# Reworking a helical minibinder on the sheet edge of PaaI

The binder covers a patch of exposed β-strand on its target, with loops at the margins. Short greasy side chains and glycine form the floor of this patch, and charged residues of both signs surround it. A good partner therefore has to fill shallow hydrophobic ground while matching charges around it.

The target is hydroxyphenylacetyl-CoA thioesterase PaaI from Clostridia, an enzyme that cleaves thioesters of coenzyme A. The binder is an 89-residue helical minibinder.

Target sequence: MENKIIAELKEKFLEDRYPQFLGIKLLKLEDGRAEVEMVVEKEHLNLFGITHGGVIFSLADTALGLASNSSGQNSVALNCSINFIKATKSGEVLRAEAVEVKRTRKTGVYTVNVFDSQNNLVALATGTCYILSNQK

Starting binder sequence: GVKPFSEEELREKYPEFREYLKERYGESEPEFSEEEIRAILKAAKKFAKKEDIPFEEAALGFYVRLRNEAELSPEAGRKMMEKIKKIAQ

Here is the predicted structure of the unmutated complex.
């Protein structure tokens, strides 16, 4: 049975317009872990006809934000670094998985892997989040 | 062009794709009729050739597009299915 914190975050995510603009959908959400998915469309391509790095970063960042806020404590990204590994094209389905590496009282560290539909690694990101101390 | 799937080919591809979708998405996935899935498979064959991507990736892409539109509204879902059927022709 899904806990209340996860259910509430899923509902809040439905109102997040930027991921909706990109076609990003939530697949799985649990404490410290999130998976999101999108289809690459023509509007997502760079001038070379492959997926724009900013779009891949947006998918990874969405997963990061969901995973880092899944504890019920609001958090914000302090740093996010990404390596782009494999080019992708229009029509491909991308999946990002964010997983908590470590959480302290004030910070959380996450890895995000972006995969194509055949589980090839498309990108790898790391993010550090600052945990806001009070939910007021 | 692209040669349409024969009935024999669709008979094999349909259950394979349905099983893939169940494995990937579980019981939470929206259900679509056999006719809708067959349209996705036909469109995917043409799209995969045109865009030079694997057939399976194209099929998944059309499924995800349809599901996302259908979750917005029945009208958006019907419009997406019409687009898929045009590609399948």

On the target, L27, V39, V93 and G91 make up the floor. Around them sit the acids E37, E41 and E92 and the bases K25, K42, K89 and R95, with S90, S117 and Q118 in the loops.

The binder meets this surface mainly with helix 3. There L60 and V64 cover V93, V64 also reaches V39, R65 pairs with E41, R67 with E37, and E71 with K25. Helix 1 brings R24 and Y25 to E37, while D52 and I53, in the loop before helix 3, sit against K89.

Both the structures and the verdicts on binding are computed, not measured. Each trial is compared with the parent sequence, meaning the best design so far.

## Trial 1: P54E/V64L

The binder's P54, in the loop before helix 3, only grazes the target's Q118, and the edit makes it an acid. V64, in mid-helix 3, packs against V39 and V93, and leucine makes it one carbon larger.

Predicted binding is greatly reduced, and the parent sequence stays. The model no longer places the binder confidently, so the new contacts can't be read. Leucine may be too bulky for the space between two valines, but the edits aren't separated.

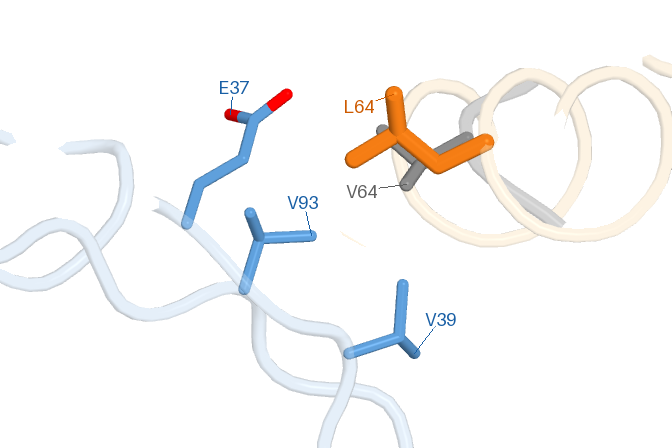
Close-up of V64L near target residues E37, V39 and V93, with the old side chain in gray, the new one in orange and the target in blue. Only one of the repeated predictions is pictured each time, with dashes for its possible hydrogen bonds; the description keeps to bonds found in a majority of the models.

## Trial 2: Y25W/F47M

Y25 on helix 1 packs on the target's L27 and E37 and hydrogen-bonds to E37. Tryptophan keeps an aromatic ring there but is larger. F47 on helix 2 lies against G91, and methionine replaces its flat ring with a flexible chain.

The double edit is much less likely to bind, by the model, and isn't carried forward. No reliable docked arrangement emerges. The extra size at 25 or the lost ring at 47 could each be to blame.

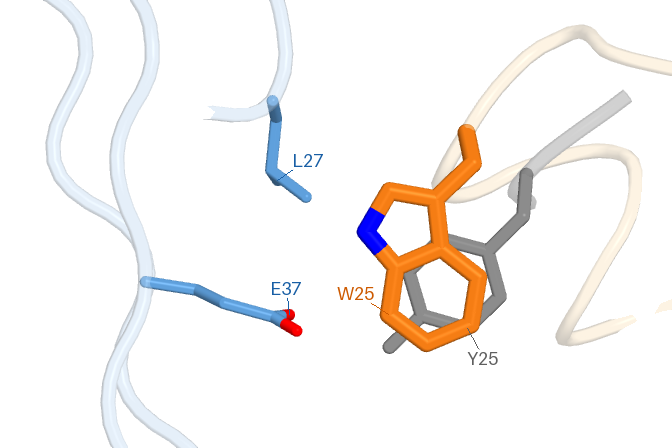
Close-up of Y25W with target residues L27 and E37.

## Trial 3: E57D/R65K

E57 on helix 3 hydrogen-bonds to the target's S117 but sits near two acids, E92 and D116. R65, also on helix 3, packs on V39 and forms a salt bridge with E41. Both edits keep the charge and change the side chain's shape or length.

The pair underperforms in silico, and the parent sequence is kept. K65 retains both of R65's contacts. D57 keeps S117, adds a hydrogen bond to Q118 and remains close to E92. Elsewhere, the hydrogen bond from D52's backbone to K89 disappears. That loss may contribute, but the contacts leave much of the result unexplained.

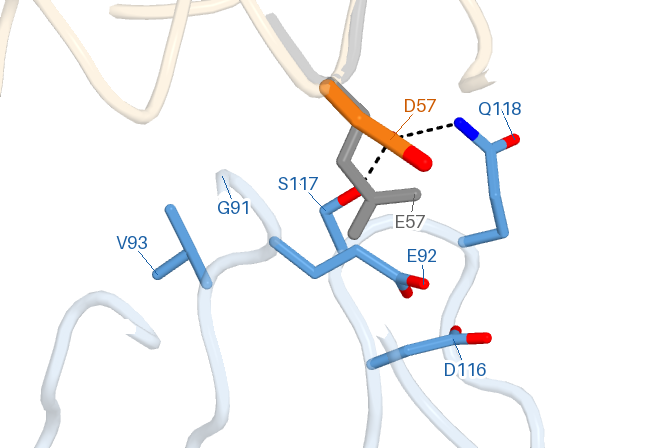
Close-up of E57D with target residues G91, E92, V93, D116, S117 and Q118.

## Trial 4: Y20E/E51S

Y20 on helix 1 makes slight contact with the target's S117, and the edit turns this aromatic into an acid. E51, at the end of helix 2, lies at the fringe of K89, and serine removes its charge.

This variant is predicted to impair binding severely, so the parent sequence stands. The pose is too uncertain to show what either new residue does. One plausible factor is the loss of a negative charge near a lysine.

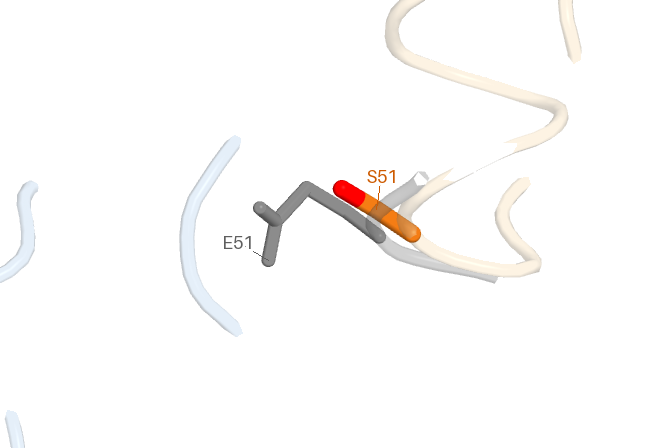
Close-up of E51S laid onto the earlier design's pose, where no target residue is close enough to be drawn.

## Trial 5: F47L/L60Y

F47 packs on the target's G91, and leucine keeps it greasy but not aromatic. L60 on helix 3 packs on V93, and tyrosine brings a larger ring with a polar hydroxyl.

By the model, the edited design is far less likely to bind, and it is dropped. Again there is no trustworthy interface to inspect. A bulky, partly polar ring may suit the ground beside V93 poorly, though the change at 47 could matter as much.

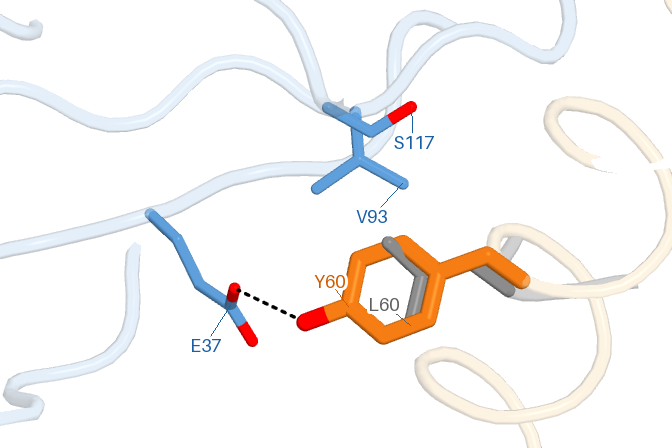
Close-up of L60Y with target residues E37, V93 and S117.

## Trial 6: E57Q/R65E

E57 bonds to the target's S117 with E92 and D116 nearby, and glutamine removes its charge while staying polar. R65 packs on V39 and pairs with E41, and glutamate reverses its charge.

Predicted binding falls sharply, and the parent sequence remains. The model gives no dependable contacts for either residue. The likelier culprit is position 65, where an acid would now face the acid E41.

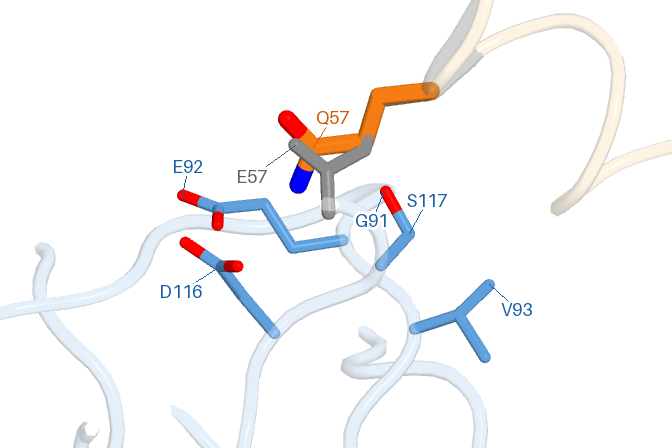
Close-up of E57Q laid onto the earlier design's pose, with target residues G91, E92, V93, D116 and S117.

## Trial 7: F47Y/E56Q

F47 packs on the target's G91, and tyrosine adds a hydroxyl to the same ring. E56 on helix 3 has no steady target contact, and glutamine makes it neutral.

Predicted binding is improved, and both edits enter the parent sequence. Y47 still packs on G91, now also packs on S90, and hydrogen-bonds to S90 and to the backbone of G91. Q56 just brushes Q118, while the unchanged I53 gains packing on E92. The hydroxyl probably helps by giving the ring polar partners, but the trial doesn't isolate it from E56Q.

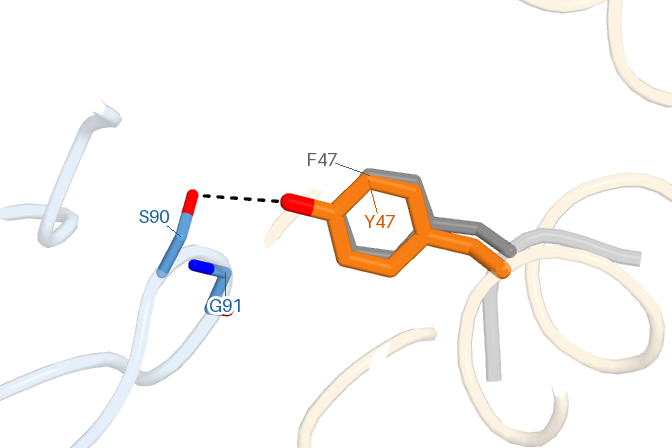
Close-up of F47Y with target residues S90 and G91.

## Trial 8: Y25H/R67A

In the current parent sequence, Y25 packs on the target's E37 and hydrogen-bonds to it. Histidine is a smaller, more polar ring. R67 on helix 3 forms a salt bridge with the same glutamate, and alanine removes that charge.

The variant does far worse in silico and is set aside. No confident placement survives from which to read contacts. Both edits alter the binder's hold on E37, and alanine certainly can't replace the salt bridge.

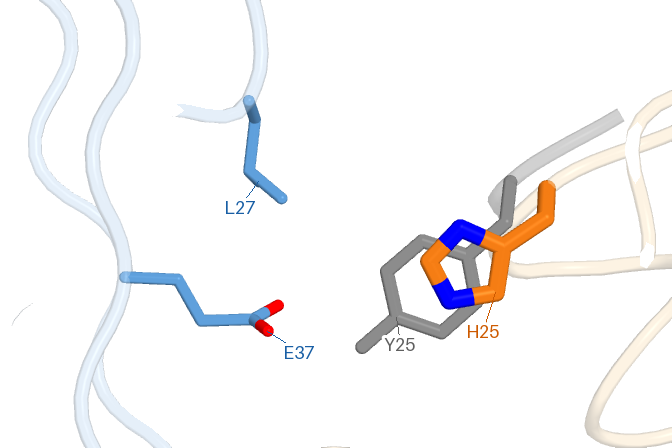
Close-up of Y25H with target residues L27 and E37.

## Trial 9: E57H/R65M

E57 now packs on the target's E92, S117 and Q118 and hydrogen-bonds to S117, still with E92 and D116 close by. Histidine removes the negative charge. R65 packs on V39 and pairs with E41, and methionine is greasy and uncharged.

The model predicts much weaker binding, and the parent sequence is unchanged. The new interface can't be resolved. Methionine might still cover V39, but it leaves E41 without its charged partner, a likely part of the cost.

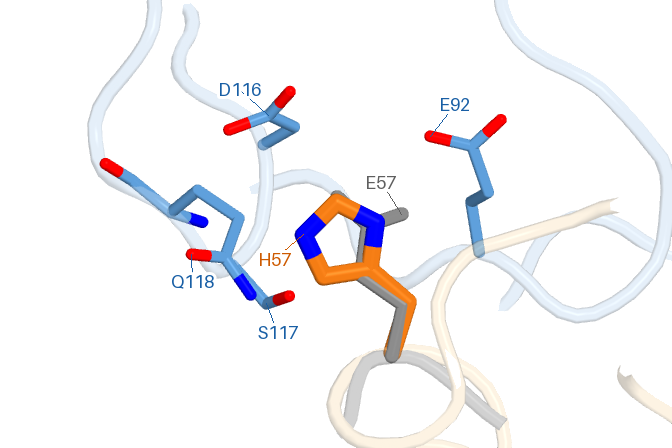
Close-up of E57H laid onto the earlier design's pose, with target residues E92, D116, S117 and Q118.

## Trial 10: K3S/Q56A

K3, in the loop at the binder's start, has no steady target contact, and serine removes its charge. Q56 brushes the target's Q118, and alanine cuts away its polar end.

Predicted binding is reduced, and neither edit is kept. S3 and A56 both lack steady target contacts. Y20 loses a hydrogen bond to the backbone of S117, Y47 its packing on S90, and I53 its packing on E92. Losing a polar group at 56 may matter, but the contacts don't show how the edits cause these wider losses.

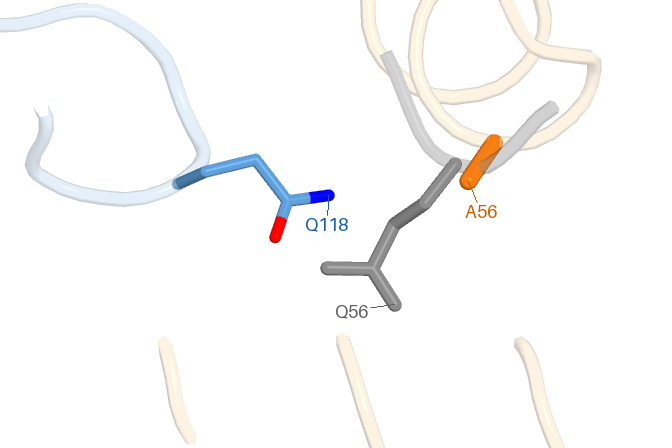
Close-up of Q56A with target residue Q118.

## Trial 11: F5L/E57Y

F5, near the binder's start, has no steady target contact, and leucine is a smaller greasy residue. E57 packs on the target's E92, S117 and Q118 and bonds to S117, with like charge near E92 and D116. Tyrosine replaces that charge with a large neutral ring.

The double edit outperforms the parent sequence in silico and takes its place. L5 still touches nothing steadily. Y57 packs on E92, D116 and Q118 and hydrogen-bonds to D116 and N120. Removing an acid from beside two others is a reasonable explanation, though F5L came along with it.

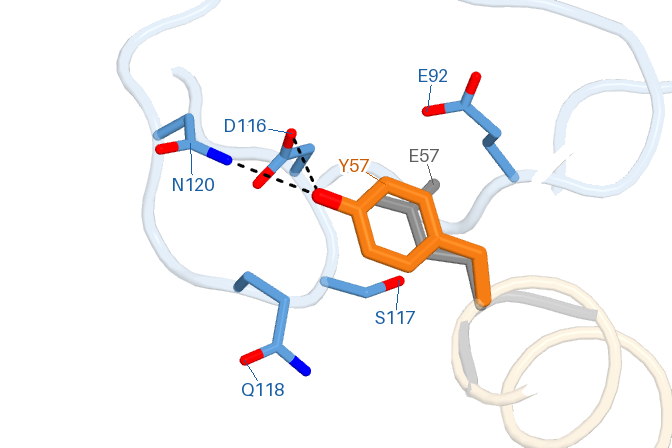
Close-up of E57Y with target residues E92, D116, S117, Q118 and N120.

## Trial 12: E23K/Y57S

E23 on helix 1 has no steady target contact, and lysine reverses its charge. Y57 packs on the target's E92, D116 and Q118 and bonds to D116 and N120. Serine is far smaller, but neutral and polar.

This version is more likely to bind, by the model, and both edits are carried forward. K23 makes no steady contact, and S57 keeps just one hydrogen bond, to S117. With fewer direct contacts than before, the gain isn't explained by the interface.

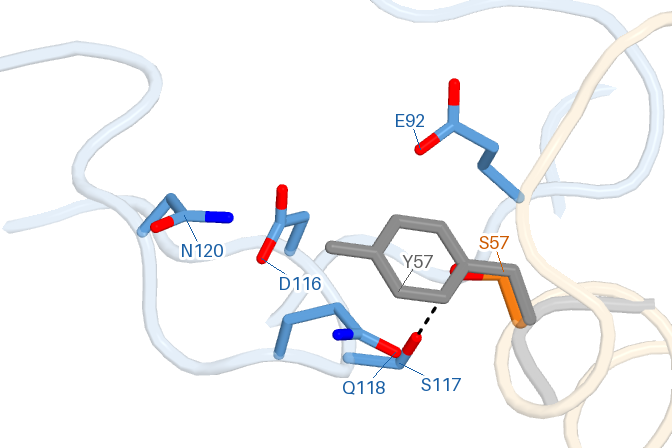
Close-up of Y57S with target residues E92, D116, S117, Q118 and N120.

## Trial 13: V64I/N68Q

V64 packs on the target's V39 and V93, and isoleucine adds a little greasy bulk. N68, further along helix 3, packs on K25, and glutamine is a longer version of the same chemistry.

The pair is predicted to impair binding, so the parent sequence holds. Locally, contacts increase: I64 also packs on E37, and Q68 adds a hydrogen bond to the backbone of G23. Y47, however, loses its packing on S90 and its bond to G91's backbone. The added bulk may disturb the fit, but that is only a guess.

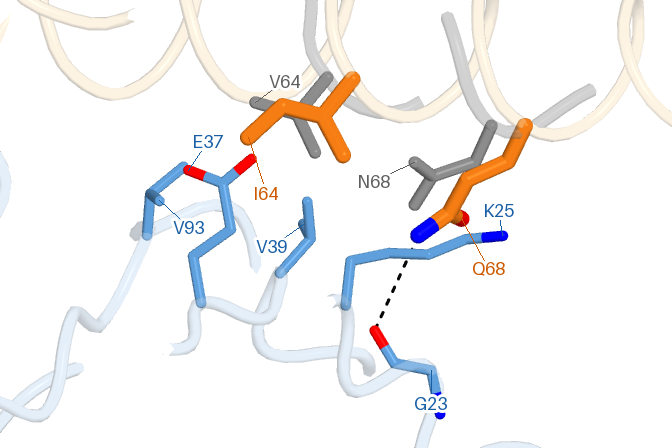
Close-up of V64I and N68Q with target residues G23, K25, E37, V39 and V93.

## Trial 14: Q56F/N68Y

Q56 now hydrogen-bonds to the backbone of the target's S117, and phenylalanine can't do so through its side chain. N68 packs on K25, and tyrosine offers a larger surface.

The edited design underperforms in silico and is rejected. F56 finds no steady contact, while Y68 still packs on K25. V64 gains packing on E37, but R67 loses its salt bridge there. The loss of polar contact at 56 fits the result, as does the broken salt bridge.

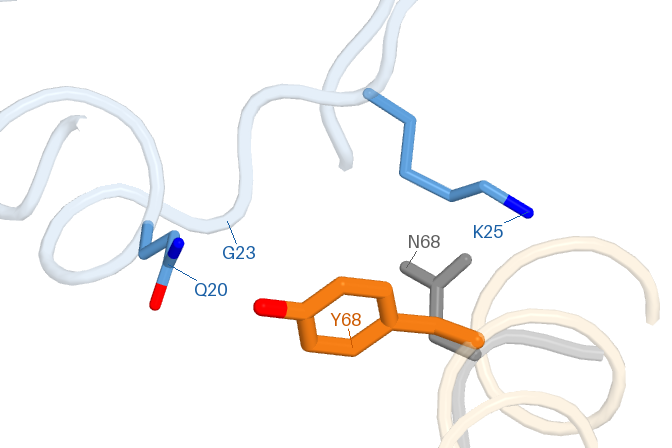
Close-up of N68Y with target residues Q20, G23 and K25.

## Trial 15: Y20H/R67Q

Y20 packs on the target's S117 and hydrogen-bonds to its backbone, and histidine is a smaller ring. R67 forms a salt bridge with E37, and glutamine is polar but uncharged.

Predicted binding drops steeply, and the parent sequence survives. Neither new residue holds a steady contact. R24 picks up packing on L27, but Y25 loses its packing on L27 and E37, and E71 its salt bridge with K25. A neutral side chain can't replace R67's charge pairing, which probably accounts for some of the damage.

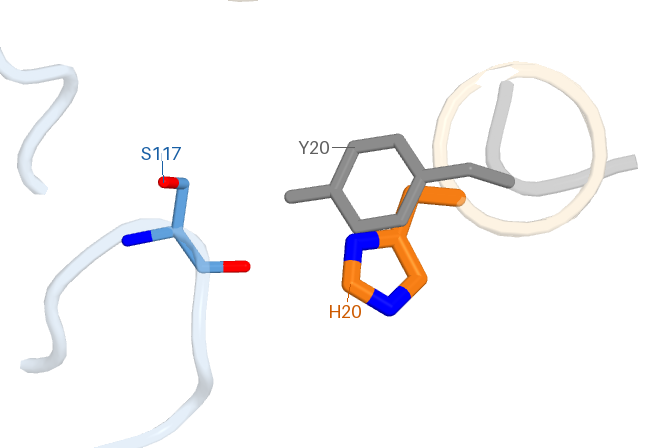
Close-up of Y20H with target residue S117.

## Trial 16: Y25K/R65Y

Y25 packs on the target's L27 and E37 and bonds to E37, and lysine swaps its ring for a charged chain. R65 packs on V39 and pairs with E41, and tyrosine swaps its charge for a ring.

The model rates this variant much less likely to bind, and the parent sequence is retained. No pose is certain enough to give contacts. Lysine could in principle attract E37, but it loses the aromatic surface, while tyrosine can't form R65's salt bridge.

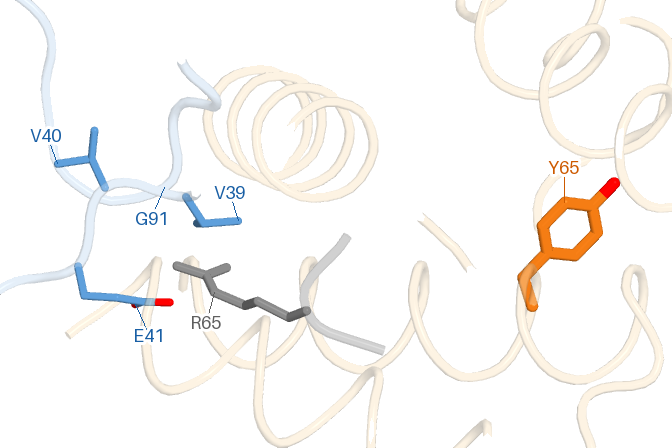
Close-up of R65Y laid onto the earlier design's pose, with target residues V39, V40, E41 and G91.

## The final design

The best design is the one from trial 12, carrying F5L/E23K/F47Y/E56Q/E57S relative to the start. It is predicted to bind far better than the starting design, and its modelled interface is confident.

Final binder sequence: GVKPLSEEELREKYPEFREYLKKRYGESEPEFSEEEIRAILKAAKKYAKKEDIPFQSAALGFYVRLRNEAELSPEAGRKMMEKIKKIAQ

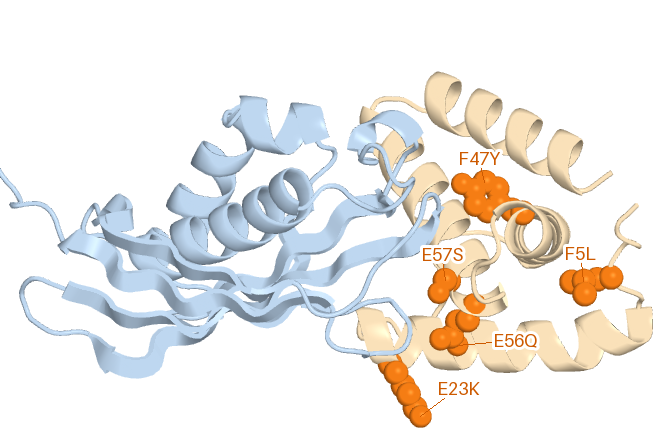
The whole final complex, with the target in pale blue, the binder in pale orange and the side chains that differ from the start as orange spheres.

## What this target wants from a binder

The predictions favor arginine at 65 and 67, opposite the target's E41 and E37. Every replacement tried at either position scores lower, including lysine at 65, though always alongside a second edit. Avoid neutral or acidic side chains there.

At 25, tyrosine combines an aromatic surface for L27 with a hydrogen bond to E37; tryptophan, histidine and lysine all fare much worse in pairs. At 47, a tyrosine ring against S90 and G91 is favored, while methionine and leucine appear in failing pairs.

Beside V39 and V93, compact greasy residues look best: valine at 64 and leucine at 60. Larger replacements accompany losses, but none was tested alone.

Near S117, the predictions favor tyrosine at 20 and glutamine at 56. At 57, close to E92 and D116, the two successful replacements are neutral, tyrosine and then serine. Neutrality alone is no guarantee, since glutamine and histidine there came in failing pairs with changes at R65. Asparagine at 68, against K25, is also best left alone on present evidence.